User: The target is the abasic site processing protein: MCNHYRADVKKLGLEIEVYGYEEINDLPRDIYPDRLGPVIVRRDDGALAWQPMRWGFPPPPNAPNPRPVTNIRNLASPYWRTWLKPEARCLVPFTAFAEYDTSTKPAVEKWFEVTDGRPAAFAGIWRRWTGARGTKANPIEGEHQLYGFLTCEPNGIVAPIHPKAMPVILIGAEAQRAWLDAPASAVPTIAQPLPDADLAVTD

The starting minibinder is: MEKLTAEEAEELFEKVQEILEDRDNVEHFKHKEGIKTVSYEDKDGNYSTQLFSSDGDMPSDKEESLEWVDYVEKHPEYFR

The predicted pose of the binder on its target:
């Protein structure tokens, strides 16, 4: 499961036009759970815009262990179906992501990048949510924008390191627009592992 | 004052690791000095993560961290 990624926004190389860079240009490169990350959403007027959002989607209200969800796998779940509608989709741009090699104790962090510097994003979902987030020293009460991203079975690059899952990765403008626009019935076709040739372990 | 110190982050991380040892759906990670996570996979394959950070740029709230650990202590059966 992915719980650490990098979004060096100056190096993303996006091929889509996104407004509002000033909203996210000061965010840290390293993104961890329950912290702000740079996310791309479609506005009502159809334009794509940067939005700082908190990584951790709201869990089901009555879950026995109600903690924010960073990675979503079961797309057939009634809870997740609500949030797979096109209006709840977002792009989560990244430059690298980490998975832990669990074959050792302690697990060793390994990093992955899309090959040839191509612009990449996770297939994300987001919602508005009202409540308390942040830290006690700097609490953020009110309406928040919360996101998570889909995972799938790992490809041949990730599986030897982390056999349980990998993020759903979208390379380039066509794949990224398709995620934002596709009907919910097309989501299982999109939510597939990246081909091995498109991903590399980095040092 | 209300933030985890490095010693407290390590203590809480190790305590949770001990309580949830041998749980197939719980992963314990040390990312770097001062940043630790406990990730939990539910029956549907969805991952939730608790962050124990003493990193000066993004420290974890102590009261929130203690509350989560208390929850784990009281309900270890929810992590299967």

Model: All structures and effects on binding here are computational predictions, not measurements.

User: The first design makes the binder mutations D61→W and W68→A. Loop residue D61 grazes target T135, and W68 in helix 2 rests against target R67. How does predicted affinity change?

Model: It holds about steady, so the start remains the running best. W61 finds no lasting contact, while the backbone of A68 hydrogen-bonds to target R67. The large ring at 68 seems dispensable, at least alongside W61.

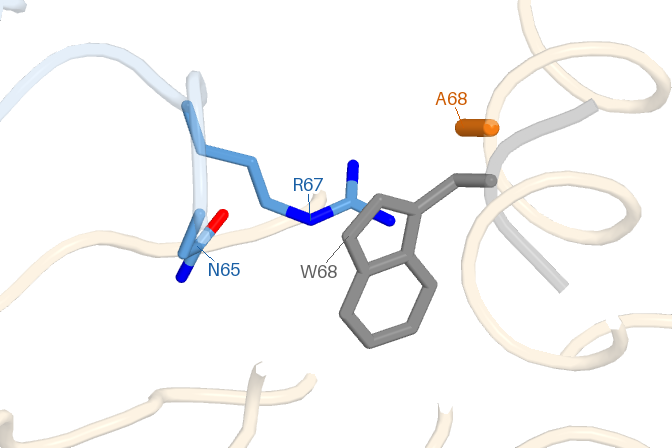
W68→A near target N65 and R67, with the old side chain gray, the new one orange and target residues blue. These views use one predicted model apiece and draw its polar contacts as dashes; a bond that most other predictions lack is treated as absent in the text.

User: Does W68→E alone, replacing that ring on target R67, leave predicted binding better or worse?

Model: Far worse, and it is dropped. The binder has no reliable placement, so no contacts explain the result. Since alanine is tolerated in the previous design, the added charge may matter more than the missing ring.

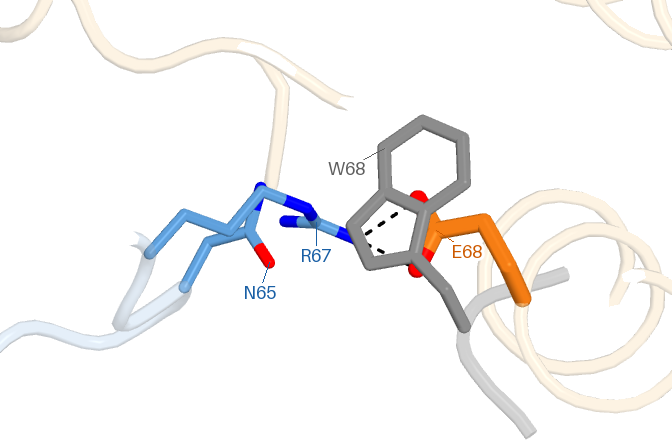
W68→E near target N65 and R67.

User: E27 in strand 1 lies against target M1. Weaker or stronger with E27→D?

Model: Weaker in the prediction, so E27 stays. D27 only brushes target M1 and H162. Aspartate keeps the charge but is one carbon shorter, which suggests that reach matters here.

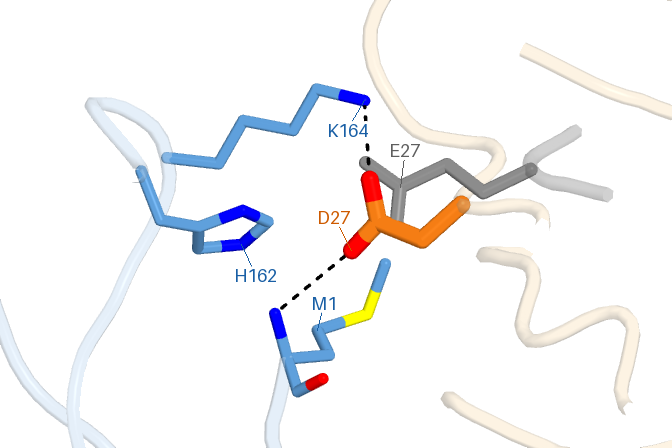
E27→D with target M1, H162 and K164.

User: E27→L changes the same neighbor of target M1, and Q50→R changes a strand 3 residue that skims target R67. Describe the change in predicted affinity.

Model: It falls sharply, and neither is kept. L27 leans on target Y100 instead, and R50 brings a positive charge close to target R67. Repulsion and the missing glutamate could both contribute.

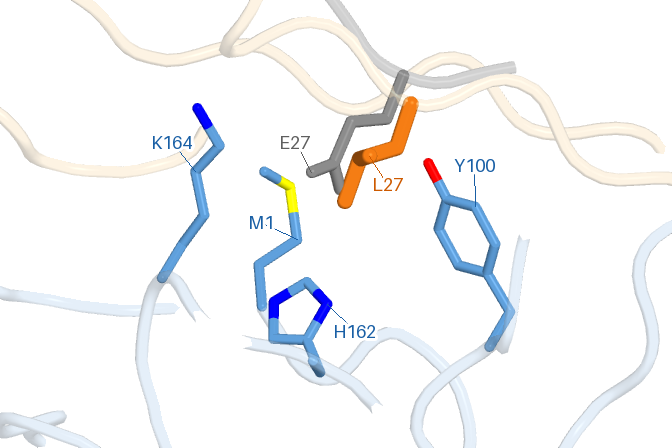
E27→L with target M1, Y100, H162 and K164.

User: N46 in strand 3 touches target V69 and W80. Loop residue M58 lies on target Y32 and R35, with a backbone hydrogen bond to the latter. Is binding better or worse with N46→D and M58→Y?

Model: Worse, as predicted, so the start still leads. D46 hydrogen-bonds to target W80 and the backbone of R73 and N74. Y58 keeps target R35 but loses Y32. That loss might outweigh the new bonds, though the pair cannot be separated here.

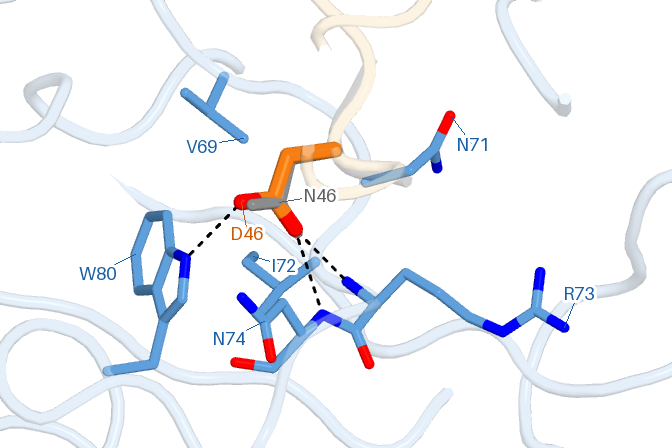
N46→D with target V69, R73, N74 and W80.

User: E63 in helix 2 has no stable target contact. Weaker or stronger with E63→D?

Model: Predicted binding is stronger, making this the running best. D63 sits against target T135 and hydrogen-bonds to N138, while binder S48 and W68 gain hydrogen bonds to target N65. The shorter acid may help the helix settle against the target, although binder Y71 loses its hold on N65.

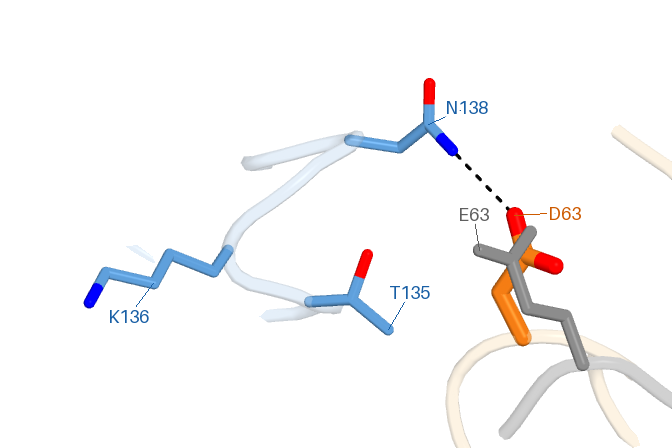
E63→D with target T135, K136 and N138.

User: With D63 carried forward, N46 only grazes target V69, N71 and W80, while M58 still meets target Y32 and R35. What do N46→D and M58→Y do to predicted affinity now?

Model: It falls, and the pair is set aside. D46 forms the same bonds as before. Y58 now touches target P28, Y32 and R35 and bonds to the backbone of D30, but binder S48 and F79 lose target N65. The local contacts look richer and do not explain the decline.

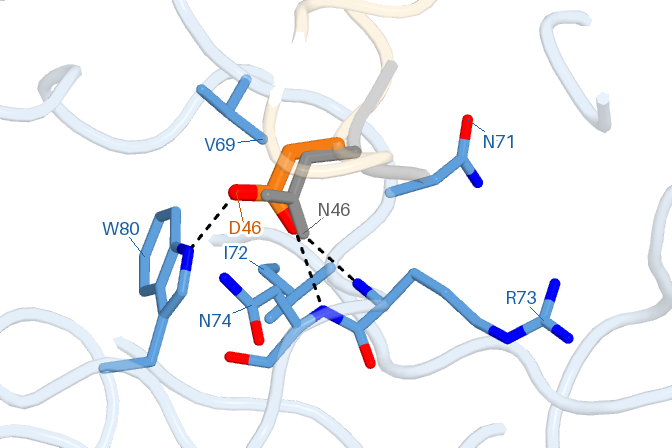
N46→D with target N71, R73, N74 and W80.

User: I35 in strand 2 rests on target Y32. Tell me whether I35→Y binds better or worse than the running best.

Model: Worse in the prediction, so I35 remains. Y35 still meets target Y32, but binder H31 loses its packing there, as does binder M58 on target R35. The larger ring probably crowds its neighbors.

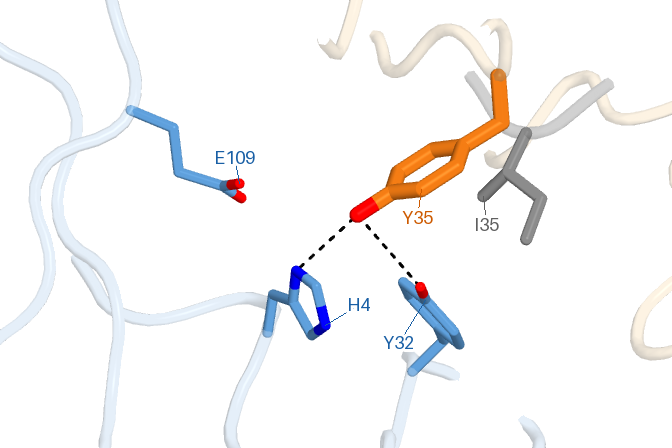
I35→Y with target H4, Y32 and E109.

User: Y78, in the binder's tail, lies against target P64. Weaker or stronger with Y78→W?

Model: Much weaker by prediction, and it is discarded. W78 still touches target P64, but binder S48 and W68 lose their hydrogen bonds to target N65, and binder Y71 leaves target P66. Extra bulk may disturb the fit along this target loop.

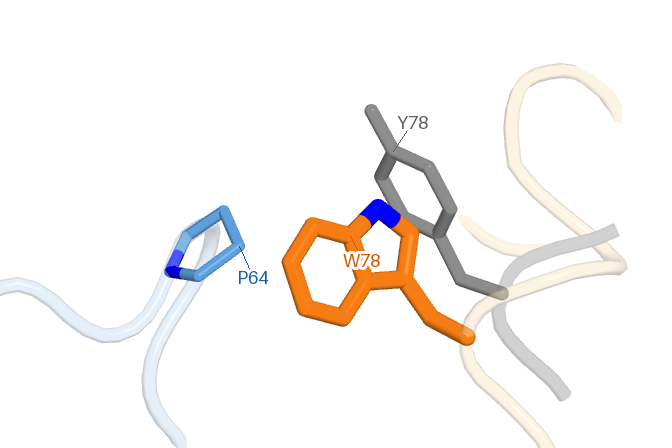
Y78→W beside target P64.

User: I35 touches target Y32, while S48 in strand 3 bonds to target N65 and lies against R67. Describe the change in predicted affinity from I35→T with S48→V.

Model: It falls steeply, with no dependable bound arrangement, so neither is adopted. Threonine makes a hydrophobic contact more polar, and valine removes a hydrogen-bonding hydroxyl. Either could be responsible.

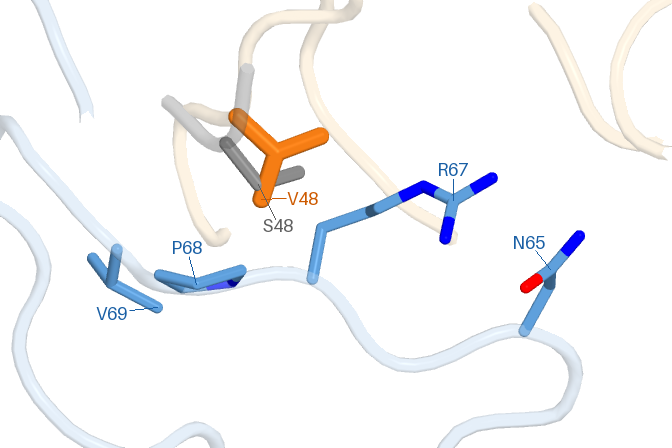
S48→V with target N65, R67, P68 and V69.

User: Loop residue D22 brushes target K105. T49 in strand 3 hydrogen-bonds to target N3, touches P33 and pairs with the backbone of P68. Better or worse with D22→E and T49→I?

Model: Predicted binding is far worse, and both are dropped. E22 holds no lasting contact. I49 keeps target P33 and P68 and adds T70, but loses the bond to N3. The binder shifts, and its H31 comes off target Y100. Position 49 may need something small and polar, though its effect is not isolated.

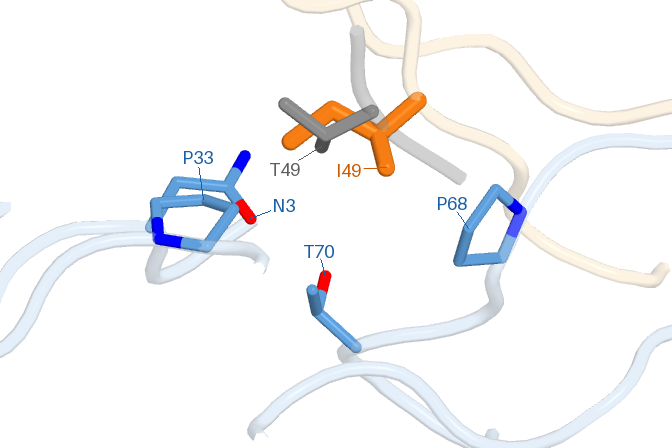
T49→I with target N3, P33, P68 and T70.

User: Y47 in strand 3 lies on target M1 and N71 and pairs with the backbone of T70 and N71. F79 in the tail touches target N65. Weaker or stronger with Y47→I and F79→Q?

Model: Much weaker, as modelled, so both aromatics stay. I47 preserves the packing partners and backbone pairing, while Q79 loses steady contact and binder S48 loses its bond to target N65. Poorer coverage of that loop is a plausible cause, but the smaller side chain at 47 may also cost something.

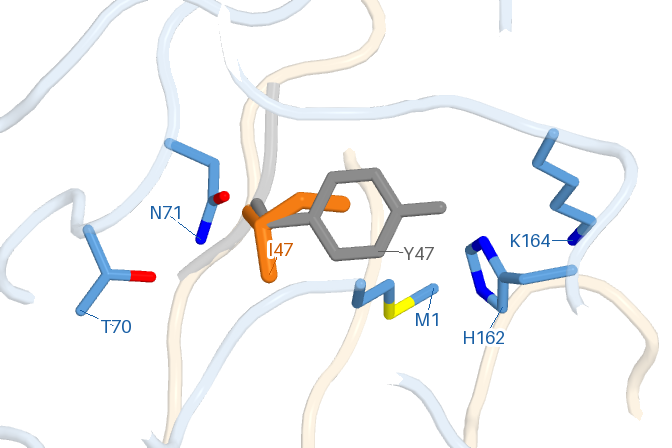
Y47→I with target M1, T70 and N71.

User: Y40 in strand 2 rests on target P64 and N65, and N46 skims target V69, N71 and W80. How does predicted affinity respond to Y40→T with N46→D?

Model: It rises, and both join D63 in the running best. T40 hydrogen-bonds to target N65. D46 sits against target W80 and bonds to it and to the backbone of R73 and N74. A carboxylate suits those NH donors, and threonine may fit more easily beside the target loop, but this design alone cannot divide the credit.

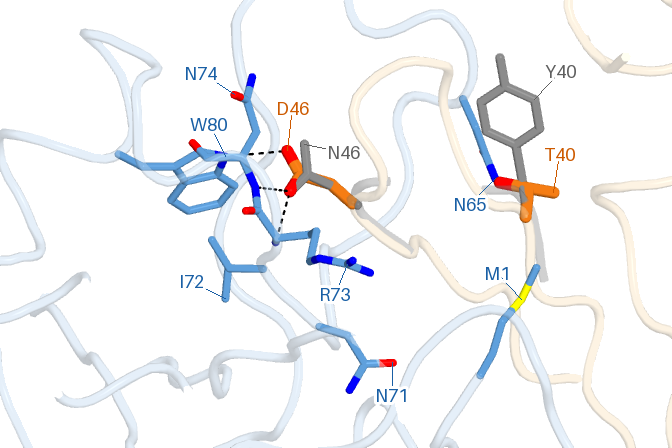
N46→D and Y40→T with target N65, R73, N74 and W80.

User: T40→Y restores tyrosine where threonine bonds to target N65, leaving D46 in place. Better or worse?

Model: Far worse in the prediction, so T40 is retained. Y40 only grazes target N65 and R67, and binder T49 loses its backbone pairing with target P68. This isolates threonine's value alongside D46, perhaps because a small residue lets the sheet sit closer.

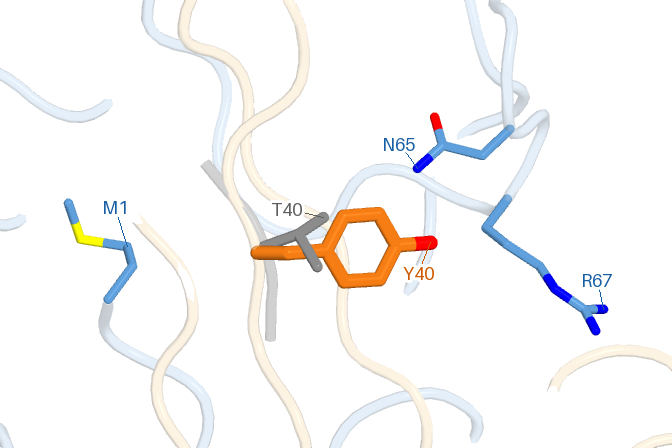
T40→Y with target M1, N65 and R67.

User: Weaker or stronger with I35→V, trimming the side chain on target Y32?

Model: Neither; predicted binding is about equal, and the running best keeps I35. V35 still reaches target Y32, so a compact, branched hydrophobic residue appears sufficient.

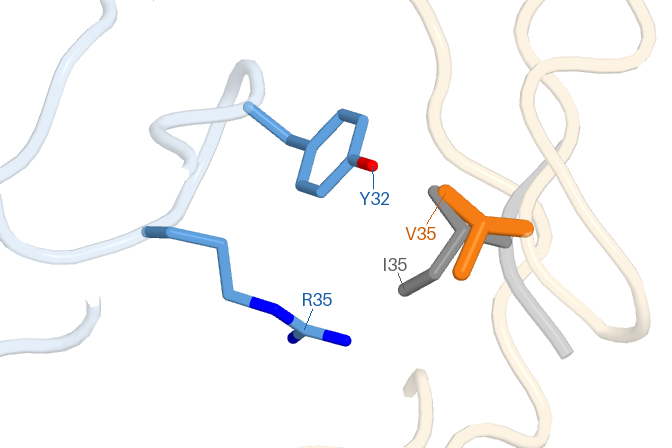
I35→V with target Y32 and R35.

User: F29 in strand 1 touches target Y100, and loop residue D44 lies against target N74 and hydrogen-bonds to it. Describe the change in predicted affinity from F29→V with D44→F.

Model: It rises, and the running best takes both. V29 still meets target Y100, and F44 covers target N74 without the hydrogen bond. Binder M58 regains target Y32, and the backbone of binder P59 bonds to target R35. Redistributing bulk may improve the seating, but neither mutation can be credited alone.

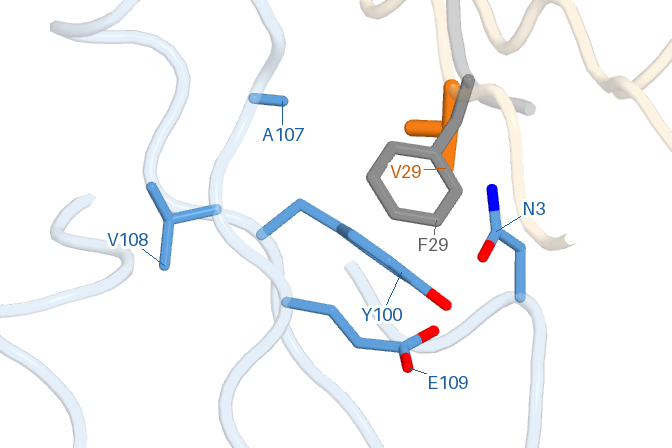
F29→V with target N3, Y100 and A107.

User: L51 in strand 3 rests on target R35, and D63 now has no steady target partner. Is binding better or worse with L51→W and D63→S?

Model: Predicted binding is worse, so neither carries forward. W51 spreads over target P33, D34, R67 and P68 and bonds to D34, while S63 touches target T135. However, the contacts just gained by binder M58 and P59 disappear. Tryptophan may displace that loop, or losing the aspartate may hurt.

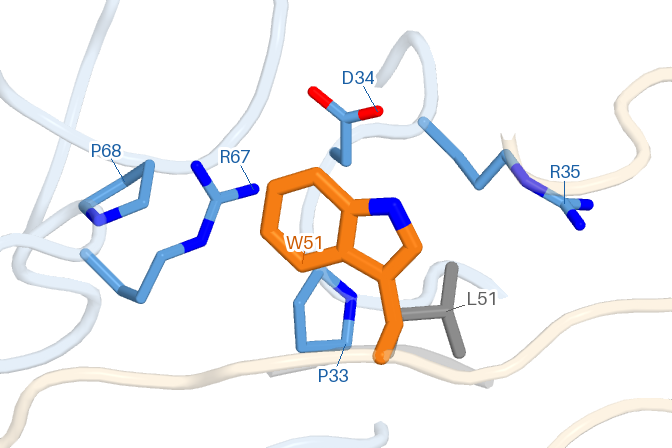
L51→W with target P33, D34, R35, R67 and P68.

User: M58 lies on target Y32 and R35, and its backbone bonds to R35. Weaker or stronger with M58→Y alone?

Model: Weaker, as computed, so M58 stays. Y58 retains only the packing on target R35, and binder L51 and P59 lose their contacts with that arginine. Flexible methionine probably fits better than a rigid ring, which may also account for the two declines when this mutation accompanies N46→D.

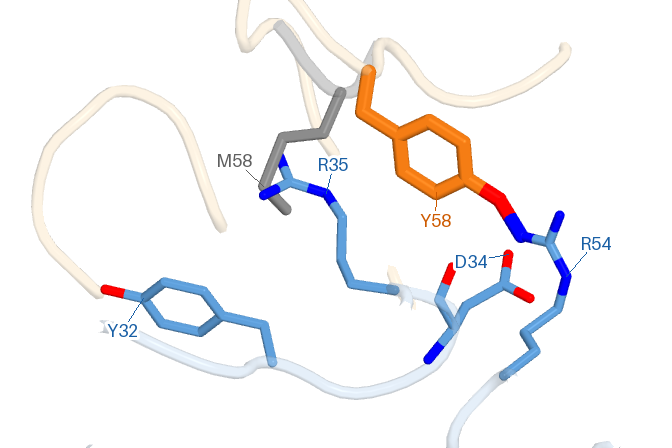
M58→Y with target Y32, D34, R35 and R54.

User: Which design is best overall, and what does this target want from a binder?

Model: The best carries F29→V, Y40→T, D44→F, N46→D and E63→D. It is predicted to bind far better than the start, with a confidently modelled interface. Its sequence is: MEKLTAEEAEELFEKVQEILEDRDNVEHVKHKEGIKTVSTEDKFGDYSTQLFSSDGDMPSDKDESLEWVDYVEKHPEYFR

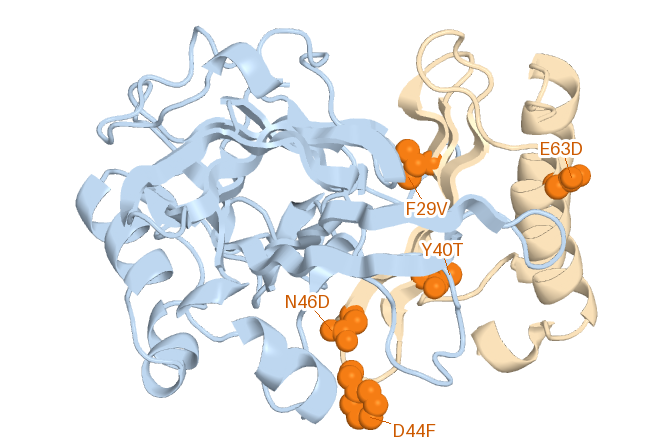
The final complex, with the target pale blue, the binder pale orange and side chains that differ from the start as orange spheres.

The predictions favor a strand whose backbone, at binder Y47 and T49, pairs with target P68, T70 and N71. Small polar side chains surround it: binder T37 and S39 bond to target N3, binder T40 and S48 meet target N65, and binder D46 accepts hydrogen bonds from target R73, N74 and W80. Of the retained mutations, only T40 and D63 have support from single changes, and D63's benefit is not tied to a lasting contact.

Around this center, they favor moderately sized hydrophobic residues: valine at 29 on target Y100, introduced together with F44 on target N74, isoleucine or valine at 35 on target Y32, and leucine at 51 and methionine at 58 on target R35. Binder H31 spans target Y32 and Y100, glutamate at 27 reaches target M1 and H162, and binder Y71, Y78 and F79 cover the target loop from P64 to P66.

The predictions disfavor tyrosine at binder positions 35, 40 and 58, tryptophan at 78, a shorter acid at 27 and glutamate at 68. Paired mutations also suggest, less certainly, avoiding hydrophobic replacements at 48 and 49 and a positive charge facing target R67.